The target is an Arc-like DNA binding domain-containing protein from Pseudomonadaceae. Its site is a largely helical surface that runs from a histidine- and arginine-bearing loop, across a hydrophobic patch, to a cluster of acidic side chains. The binder is a nanobody, numbered sequentially along its chain, as is the target.

Target sequence: MTTATKRKPAVRKAAHEDEKFVVRFPKGLRPQIAEAAKQAHRSMNAEIIIRMGRTLELEDEVFRLQRVIDQLLAANDEPSRSTGRPVQEIHA

Starting nanobody: QVQLVETGGGLVQPGGSLRLSCTASGFTSTIFYGTWYRQAPGKQRELVAVIILRRGLTNYTDSVRGRFTISRDNTKNMVYLQMNSLKPEDTAVYYCNVGTNSSWGQGTQVTVSS

Computed backbone of the complex, before any changes:
Amino acid sequence: MTTATKRKPAVRKAAHEDEKFVVRFPKGLRPQIAEAAKQAHRSMNAEIIIRMGRTLELEDEVFRLQRVIDQLLAANDEPSRSTGRPVQEIHA
Amino acid sequence: QVQLVETGGGLVQPGGSLRLSCTASGFTSTIFYGTWYRQAPGKQRELVAVIILRRGLTNYTDSVRGRFTISRDNTKNMVYLQMNSLKPEDTAVYYCNVGTNSSWGQGTQVTVSS
């Protein structure tokens, strides 16, 4: 990563410093993820990053929506006002 | 139905810079990641960069790492690609994709002529 051909103050090739971790897949999973990556025109590394990142974002959104549901249910505890449970708003 | 519009392409000399913009419209709620792809003549479309939108985490293909920067504006449903130190091999049509479906825009042509 570091080159010595011209001395430069920490030019942000260090912004390139990725964290590494070796993943051991159960038999059969690696080829399935590799095929998904191929279909999406990206490396297996990119495919994993996208799936993991998306999952974290989805979990945050589920937590937020659960809090909204809890607040709506508490506000809608008045018995005679509702014909059914409130319809959950879908955020796609 | 998400519609994508890429802008910012053009003709530039090697070493130059361009900034691409991707505007998503239509049903855009809860987009979780954004990507830029490119397709050079006679080649398959390839991923260039990805951003995980709320956390701001990024990743790049090796050939652009250190030269390109993907970013976003979550309040405007926009994803950007700042391209610096452009090379002739960066010549391609650039496409964005922002999340939950496979909709592609028209793309924006980037030509780096030497």

Every structure and every effect on binding described here is computed, not measured.

At the start, the nanobody's framework residues Tyr37 and Leu47 hold the target around His41 and Arg42. Its Tyr33 and Val50 meet target Ile50, while its Phe32, Arg54 and Arg55 face the acidic stretch from Glu57 to Glu61. Both chains have an Arg54. All mutations are in the nanobody, and each variant is made from the running best.

The short version for p.Ile52Phe in CDR2: likely better binding. Isoleucine touches target Gly53 and Glu57, and phenylalanine also reaches Ile49 and Ile50. Glycine leaves an opening on the helix surface, which the ring plausibly fills while covering the neighboring hydrophobic side chains. This variant becomes the running best.

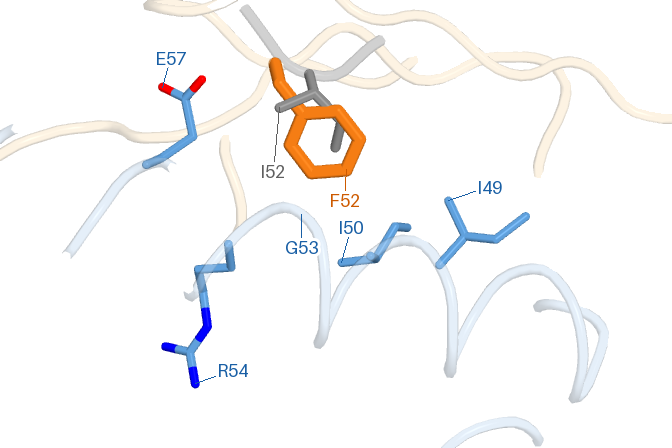
The p.Ile52Phe site with target Ile49, Ile50, Gly53 and Glu57, showing the old side chain in gray, the new in orange and target residues in blue. Only one of the repeated predictions is pictured each time, with dashes for its possible hydrogen bonds; the description keeps to bonds found in a majority of the models.

For binding to the target, p.Val50Thr in CDR2 is predicted to be neutral. Threonine has nearly the shape of valine and keeps the contact with target Ile50, so its hydroxyl seems tolerated. The running best retains valine.

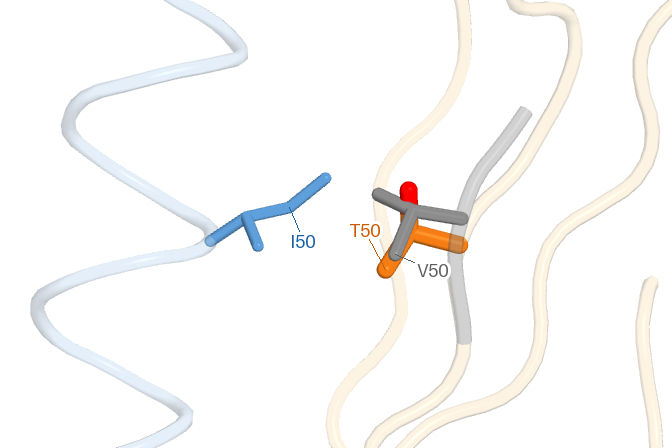
The p.Val50Thr site beside target Ile50.

With p.Val50Gln in place, the modelled target is engaged less well than by the running best. Glutamine still touches target Ile50, but binder Tyr33 loses target Arg54 and binder Asn59 loses target Ile49. A longer polar side chain probably unsettles its neighbors, and it is not kept.

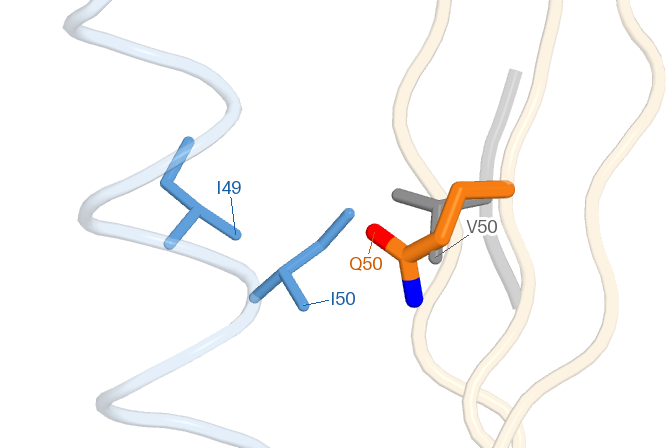
The p.Val50Gln site with target Ile49 and Ile50.

Applied to the running best, p.Arg54Ser in CDR2 is computed to be binding-neutral. Serine preserves the backbone hydrogen bond to target Glu57. It gives up arginine's packing and salt bridge to target Glu61, but also removes a positive charge near target Arg64, and these effects may cancel. Arginine stays.

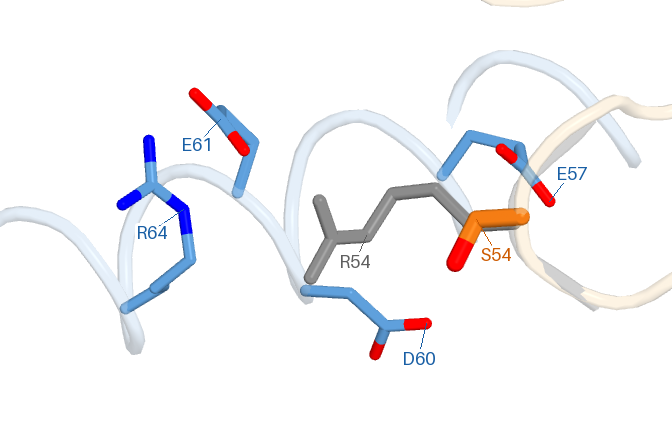
The p.Arg54Ser site with target Glu57, Asp60, Glu61 and Arg64.

With p.Tyr33Gln/p.Val50Tyr/p.Arg54Lys introduced, predicted affinity falls sharply. The variant cannot be placed reliably on the target, so its contacts are unknown. It removes a CDR1 ring from target Ile50 and Arg54, adds bulk beside that same isoleucine, and shortens a basic side chain. The individual effects cannot be separated, and the set is dropped.

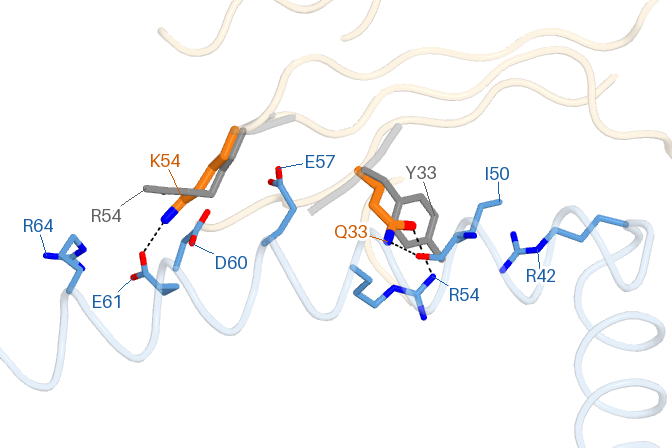
The p.Arg54Lys and p.Tyr33Gln sites with target Ile50, Arg54, Glu57 and Glu61.

The short version for p.Thr28Leu/p.Tyr33Met/p.Arg55Tyr: likely much worse binding, with no dependable model of the complex. Binder Thr28 has no steady target contact to lose. The ring against target Ile50 and the charge paired with target Asp60 are likelier losses, though neither is tested alone here. None of these mutations is kept.

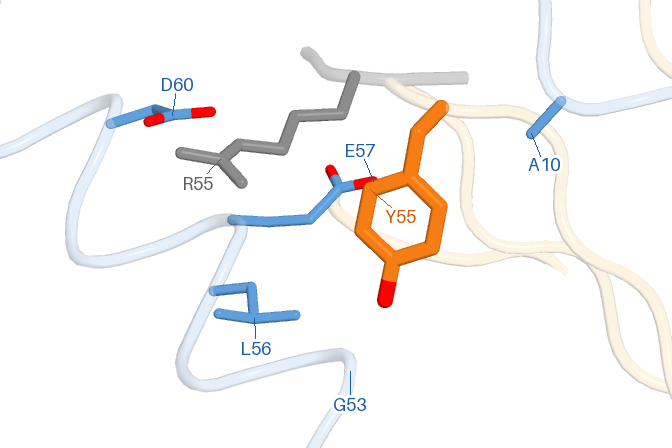
The p.Arg55Tyr site with target Leu56, Glu57 and Asp60.

For binding to the target, p.Phe52Asn/p.Arg55Ser/p.Leu57Ile, all in CDR2, is predicted to be strongly detrimental. The binding geometry becomes uncertain. Small polar residues replace both the ring over target Gly53 and the salt-bridge partner of target Asp60, which may leave the loop little grip. Binder Leu57 makes no steady contact beforehand. The running best stands.

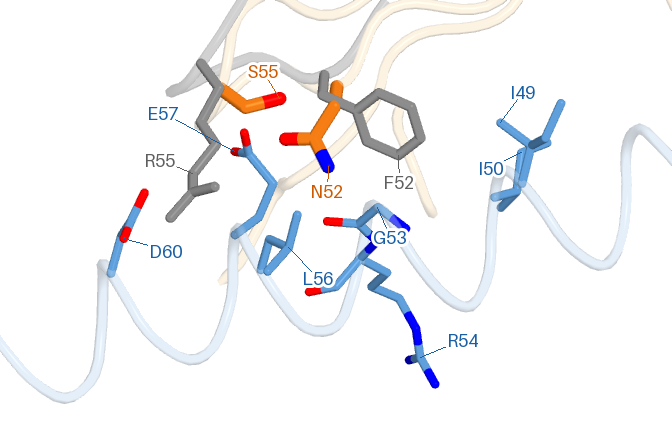
The p.Phe52Asn and p.Arg55Ser sites, laid onto the earlier pose, with target Ile49, Ile50, Gly53 and Asp60.

With p.Tyr33Phe/p.Thr100Asp/p.Ser102Asp in place, the target is predicted to be engaged better than by the running best. Phenylalanine preserves tyrosine's contacts with target Ile50 and Arg54, so the hydroxyl appears dispensable. In CDR3, where neither original residue has a steady partner, Asp100 forms a salt bridge with target Arg42 and Asp102 remains unpaired. The bridge is a plausible contributor, but the gain belongs to the set, which is carried forward whole.

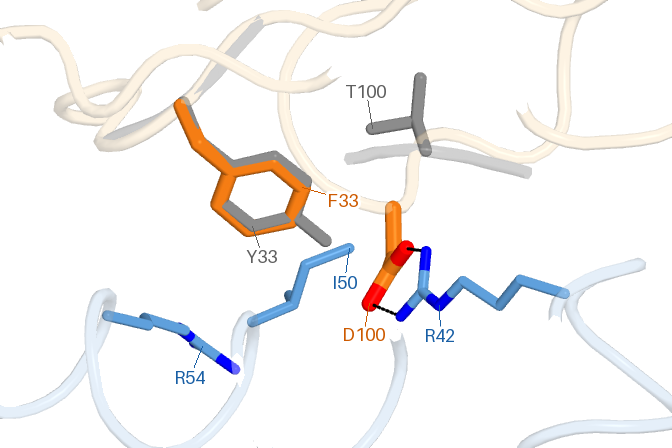
The p.Tyr33Phe and p.Thr100Asp sites with target Arg42, Ile50 and Arg54, the old binder laid onto the new pose.

Applied to the running best, p.Gly99Asp in CDR3 favors binding in the model. Neither glycine nor aspartate touches the target steadily, so contacts do not explain the gain. A stiffer loop or longer-range attraction to target arginines is possible. Asp99 joins the running best.

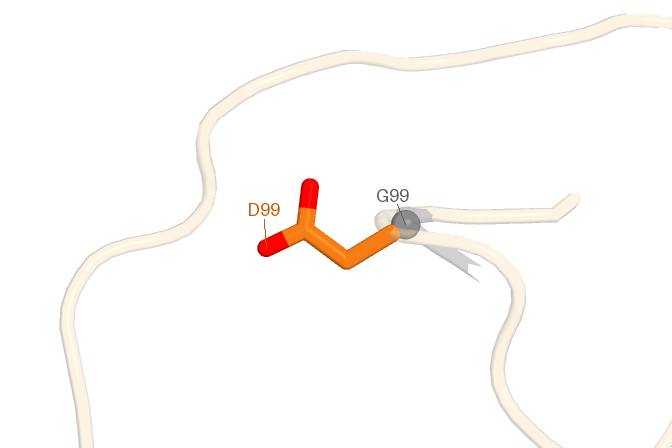
The p.Gly99Asp site, with no target residue close enough to be drawn.

With p.Phe32Asp/p.Arg54Pro/p.Arg55Gln introduced, computed affinity drops steeply and no trustworthy placement emerges. Binder Phe32 normally lies against target Glu57, Leu58 and Glu61, where aspartate would bring like charges together. The variant also removes both CDR2 arginines from the acidic stretch, and proline restricts the backbone. Any of these could contribute, and all are discarded.

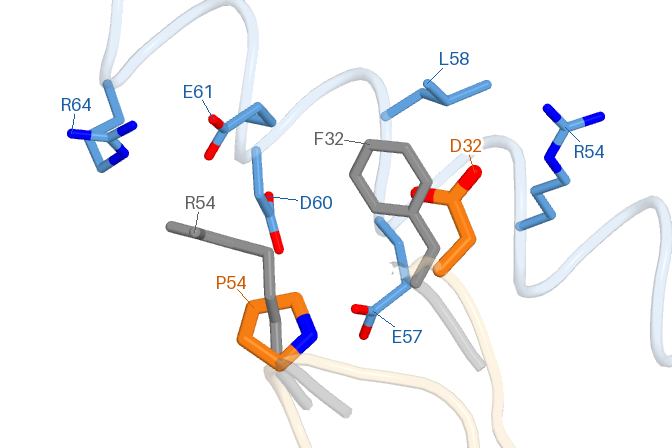
The p.Arg54Pro and p.Phe32Asp sites, laid onto the earlier pose, with target Glu57, Leu58, Asp60 and Glu61.

The short version for p.Phe33Leu in CDR1: likely worse binding. Leucine keeps target Ile50 but loses target Arg54, suggesting that a flat ring suits the arginine better than an aliphatic group does. The surroundings shift too: binder Phe52 now meets that arginine and binder Leu53 hydrogen-bonds to target Glu57, while binder Thr30, Arg54 and Asn59 lose contacts. Phe33 stays.

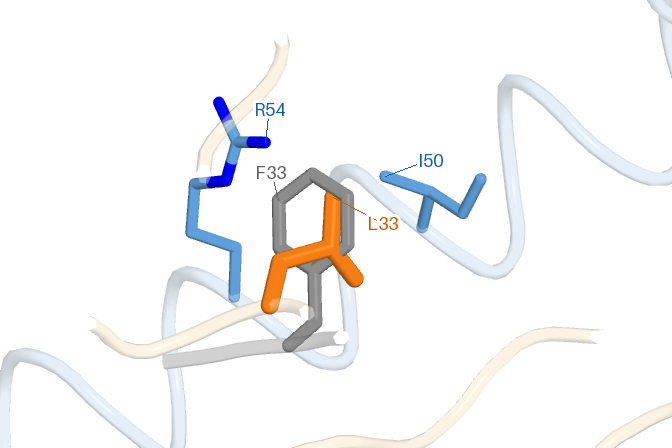
The p.Phe33Leu site with target Ile50 and Arg54.

For binding to the target, p.Phe32Lys/p.Phe52Tyr/p.Arg54Tyr is expected to be severely detrimental. The model offers no credible arrangement of the pair. Lysine might complement the target glutamates, but it sacrifices the ring against target Leu58. Tyrosine at 52 adds a hydroxyl near the hydrophobic patch, and tyrosine at 54 cannot form the salt bridge to target Glu61. The cause is unresolved, and the running best is unchanged.

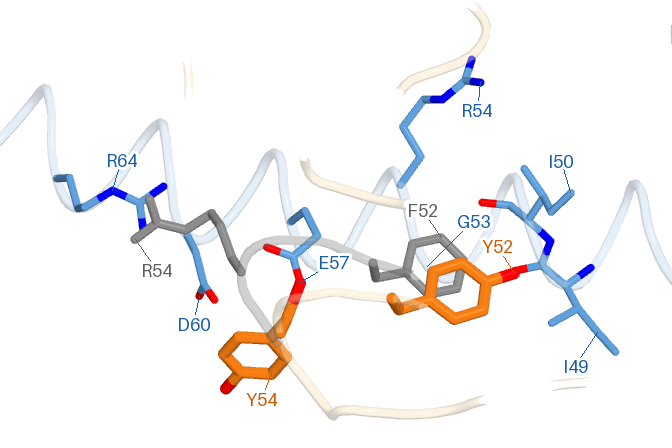
The p.Arg54Tyr and p.Phe52Tyr sites with target Ile49, Ile50, Gly53, Glu57 and Asp60.

With p.Arg55Phe in place, the modelled target is engaged less well than by the running best. The ring lies against target Leu56, Glu57 and Asp60 and retains the backbone hydrogen bond, but the salt bridge from this position to Asp60 is gone. Binder Arg54 picks up that partner, and binder Phe52 and Leu53 gain contacts, apparently without compensating. Charge seems more useful here than added packing, and Arg55 remains.

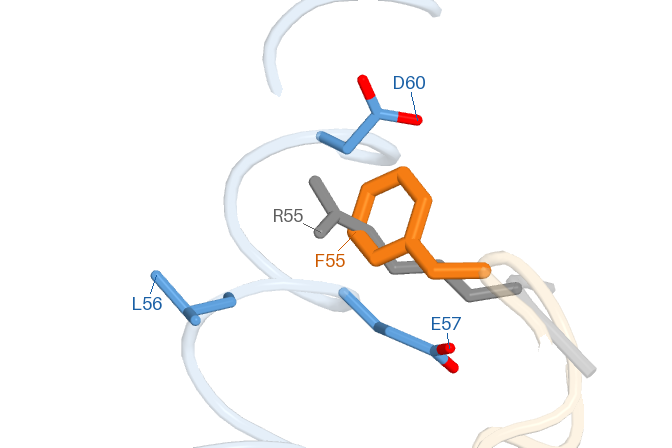
The p.Arg55Phe site with target Leu56, Glu57 and Asp60.

Applied to the present running best, p.Val50Thr is again predicted to be binding-neutral. The contact with target Ile50 persists, consistent with a position that cares about compact shape more than strict hydrophobicity. Valine is retained.

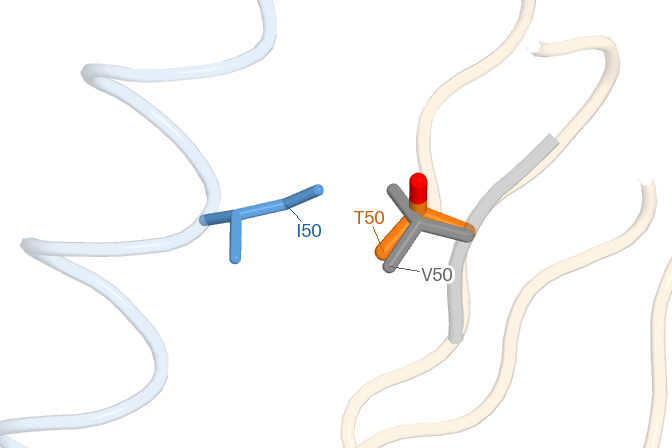
The p.Val50Thr site next to target Ile50.

With p.Phe52Ile/p.Arg55Ser/p.Asp99Glu introduced, predicted affinity falls. Isoleucine no longer reaches target Ile49 and Ile50, and serine keeps the backbone hydrogen bond to target Glu57 but loses Leu56 and Asp60. The longer Glu99 gains a salt bridge with target Arg54, which binder Phe32 now also touches. The CDR2 losses probably outweigh these gains, although the effect of Glu99 alone is unknown. The variant is set aside.

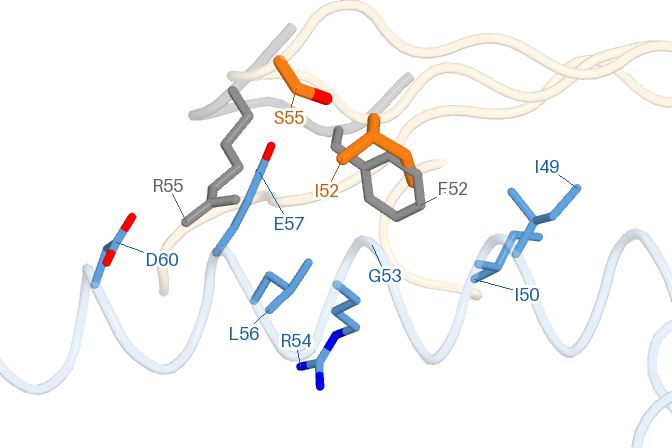
The p.Phe52Ile and p.Arg55Ser sites with target Ile49, Ile50, Gly53, Leu56 and Asp60.

The short version for p.Phe52Gly: likely much worse binding. Glycine only grazes target Glu57, leaving Ile49, Ile50 and Gly53 without the ring's cover. Binder Phe33 also loses target Arg54, while binder Arg54 settles against target Glu61. As a single mutation, this supports the view that the side chain at 52 anchors the interface. Phenylalanine stays.

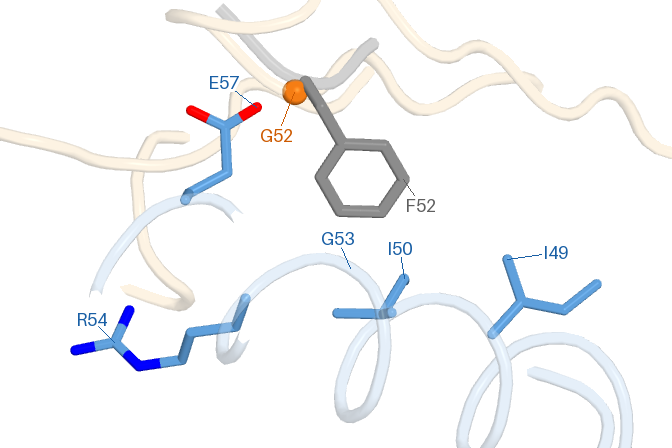
The p.Phe52Gly site with target Ile49, Ile50, Gly53, Arg54 and Glu57.

The best design overall carries p.Tyr33Phe/p.Ile52Phe/p.Gly99Asp/p.Thr100Asp/p.Ser102Asp. It is predicted to bind far better than the starting nanobody, with moderate confidence in the modelled interface.

Final nanobody: QVQLVETGGGLVQPGGSLRLSCTASGFTSTIFFGTWYRQAPGKQRELVAVIFLRRGLTNYTDSVRGRFTISRDNTKNMVYLQMNSLKPEDTAVYYCNVDDNDSWGQGTQVTVSS

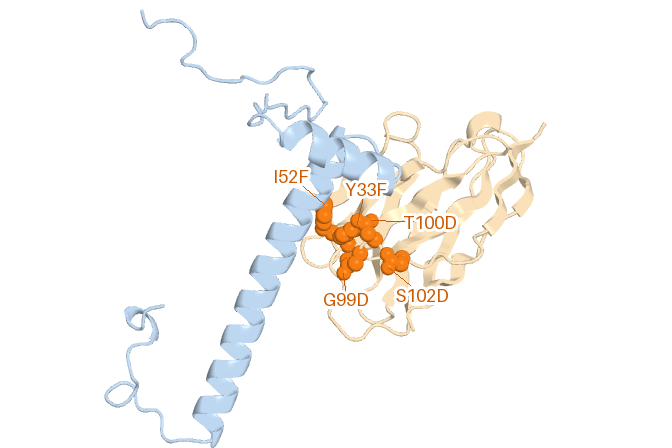
The final complex, with the target in pale blue, the binder in pale orange and side chains that differ from the start as orange spheres.

Against this target, the predictions favor a hydrophobic center flanked by complementary charges. The center needs phenylalanine at binder position 52, over target Ile49, Ile50 and Gly53, an aromatic ring at 33 against target Ile50 and Arg54, and compact valine or threonine at 50. On the acidic flank, binder Arg55 pairs with target Asp60, whereas binder position 54 accepts serine as readily as arginine. Binder Phe32 covers target Leu58, though it is never varied alone.

On the other flank, the unmutated framework residues Tyr37 and Leu47 hold the target loop. An acidic CDR3 is favored, with Asp100 facing target Arg42 and Asp99 helping for reasons the contacts leave open. The predictions argue against shrinking the side chain at 52, trading the ring at 33 for leucine, placing a longer polar residue at 50, or giving up the positive charge at 55.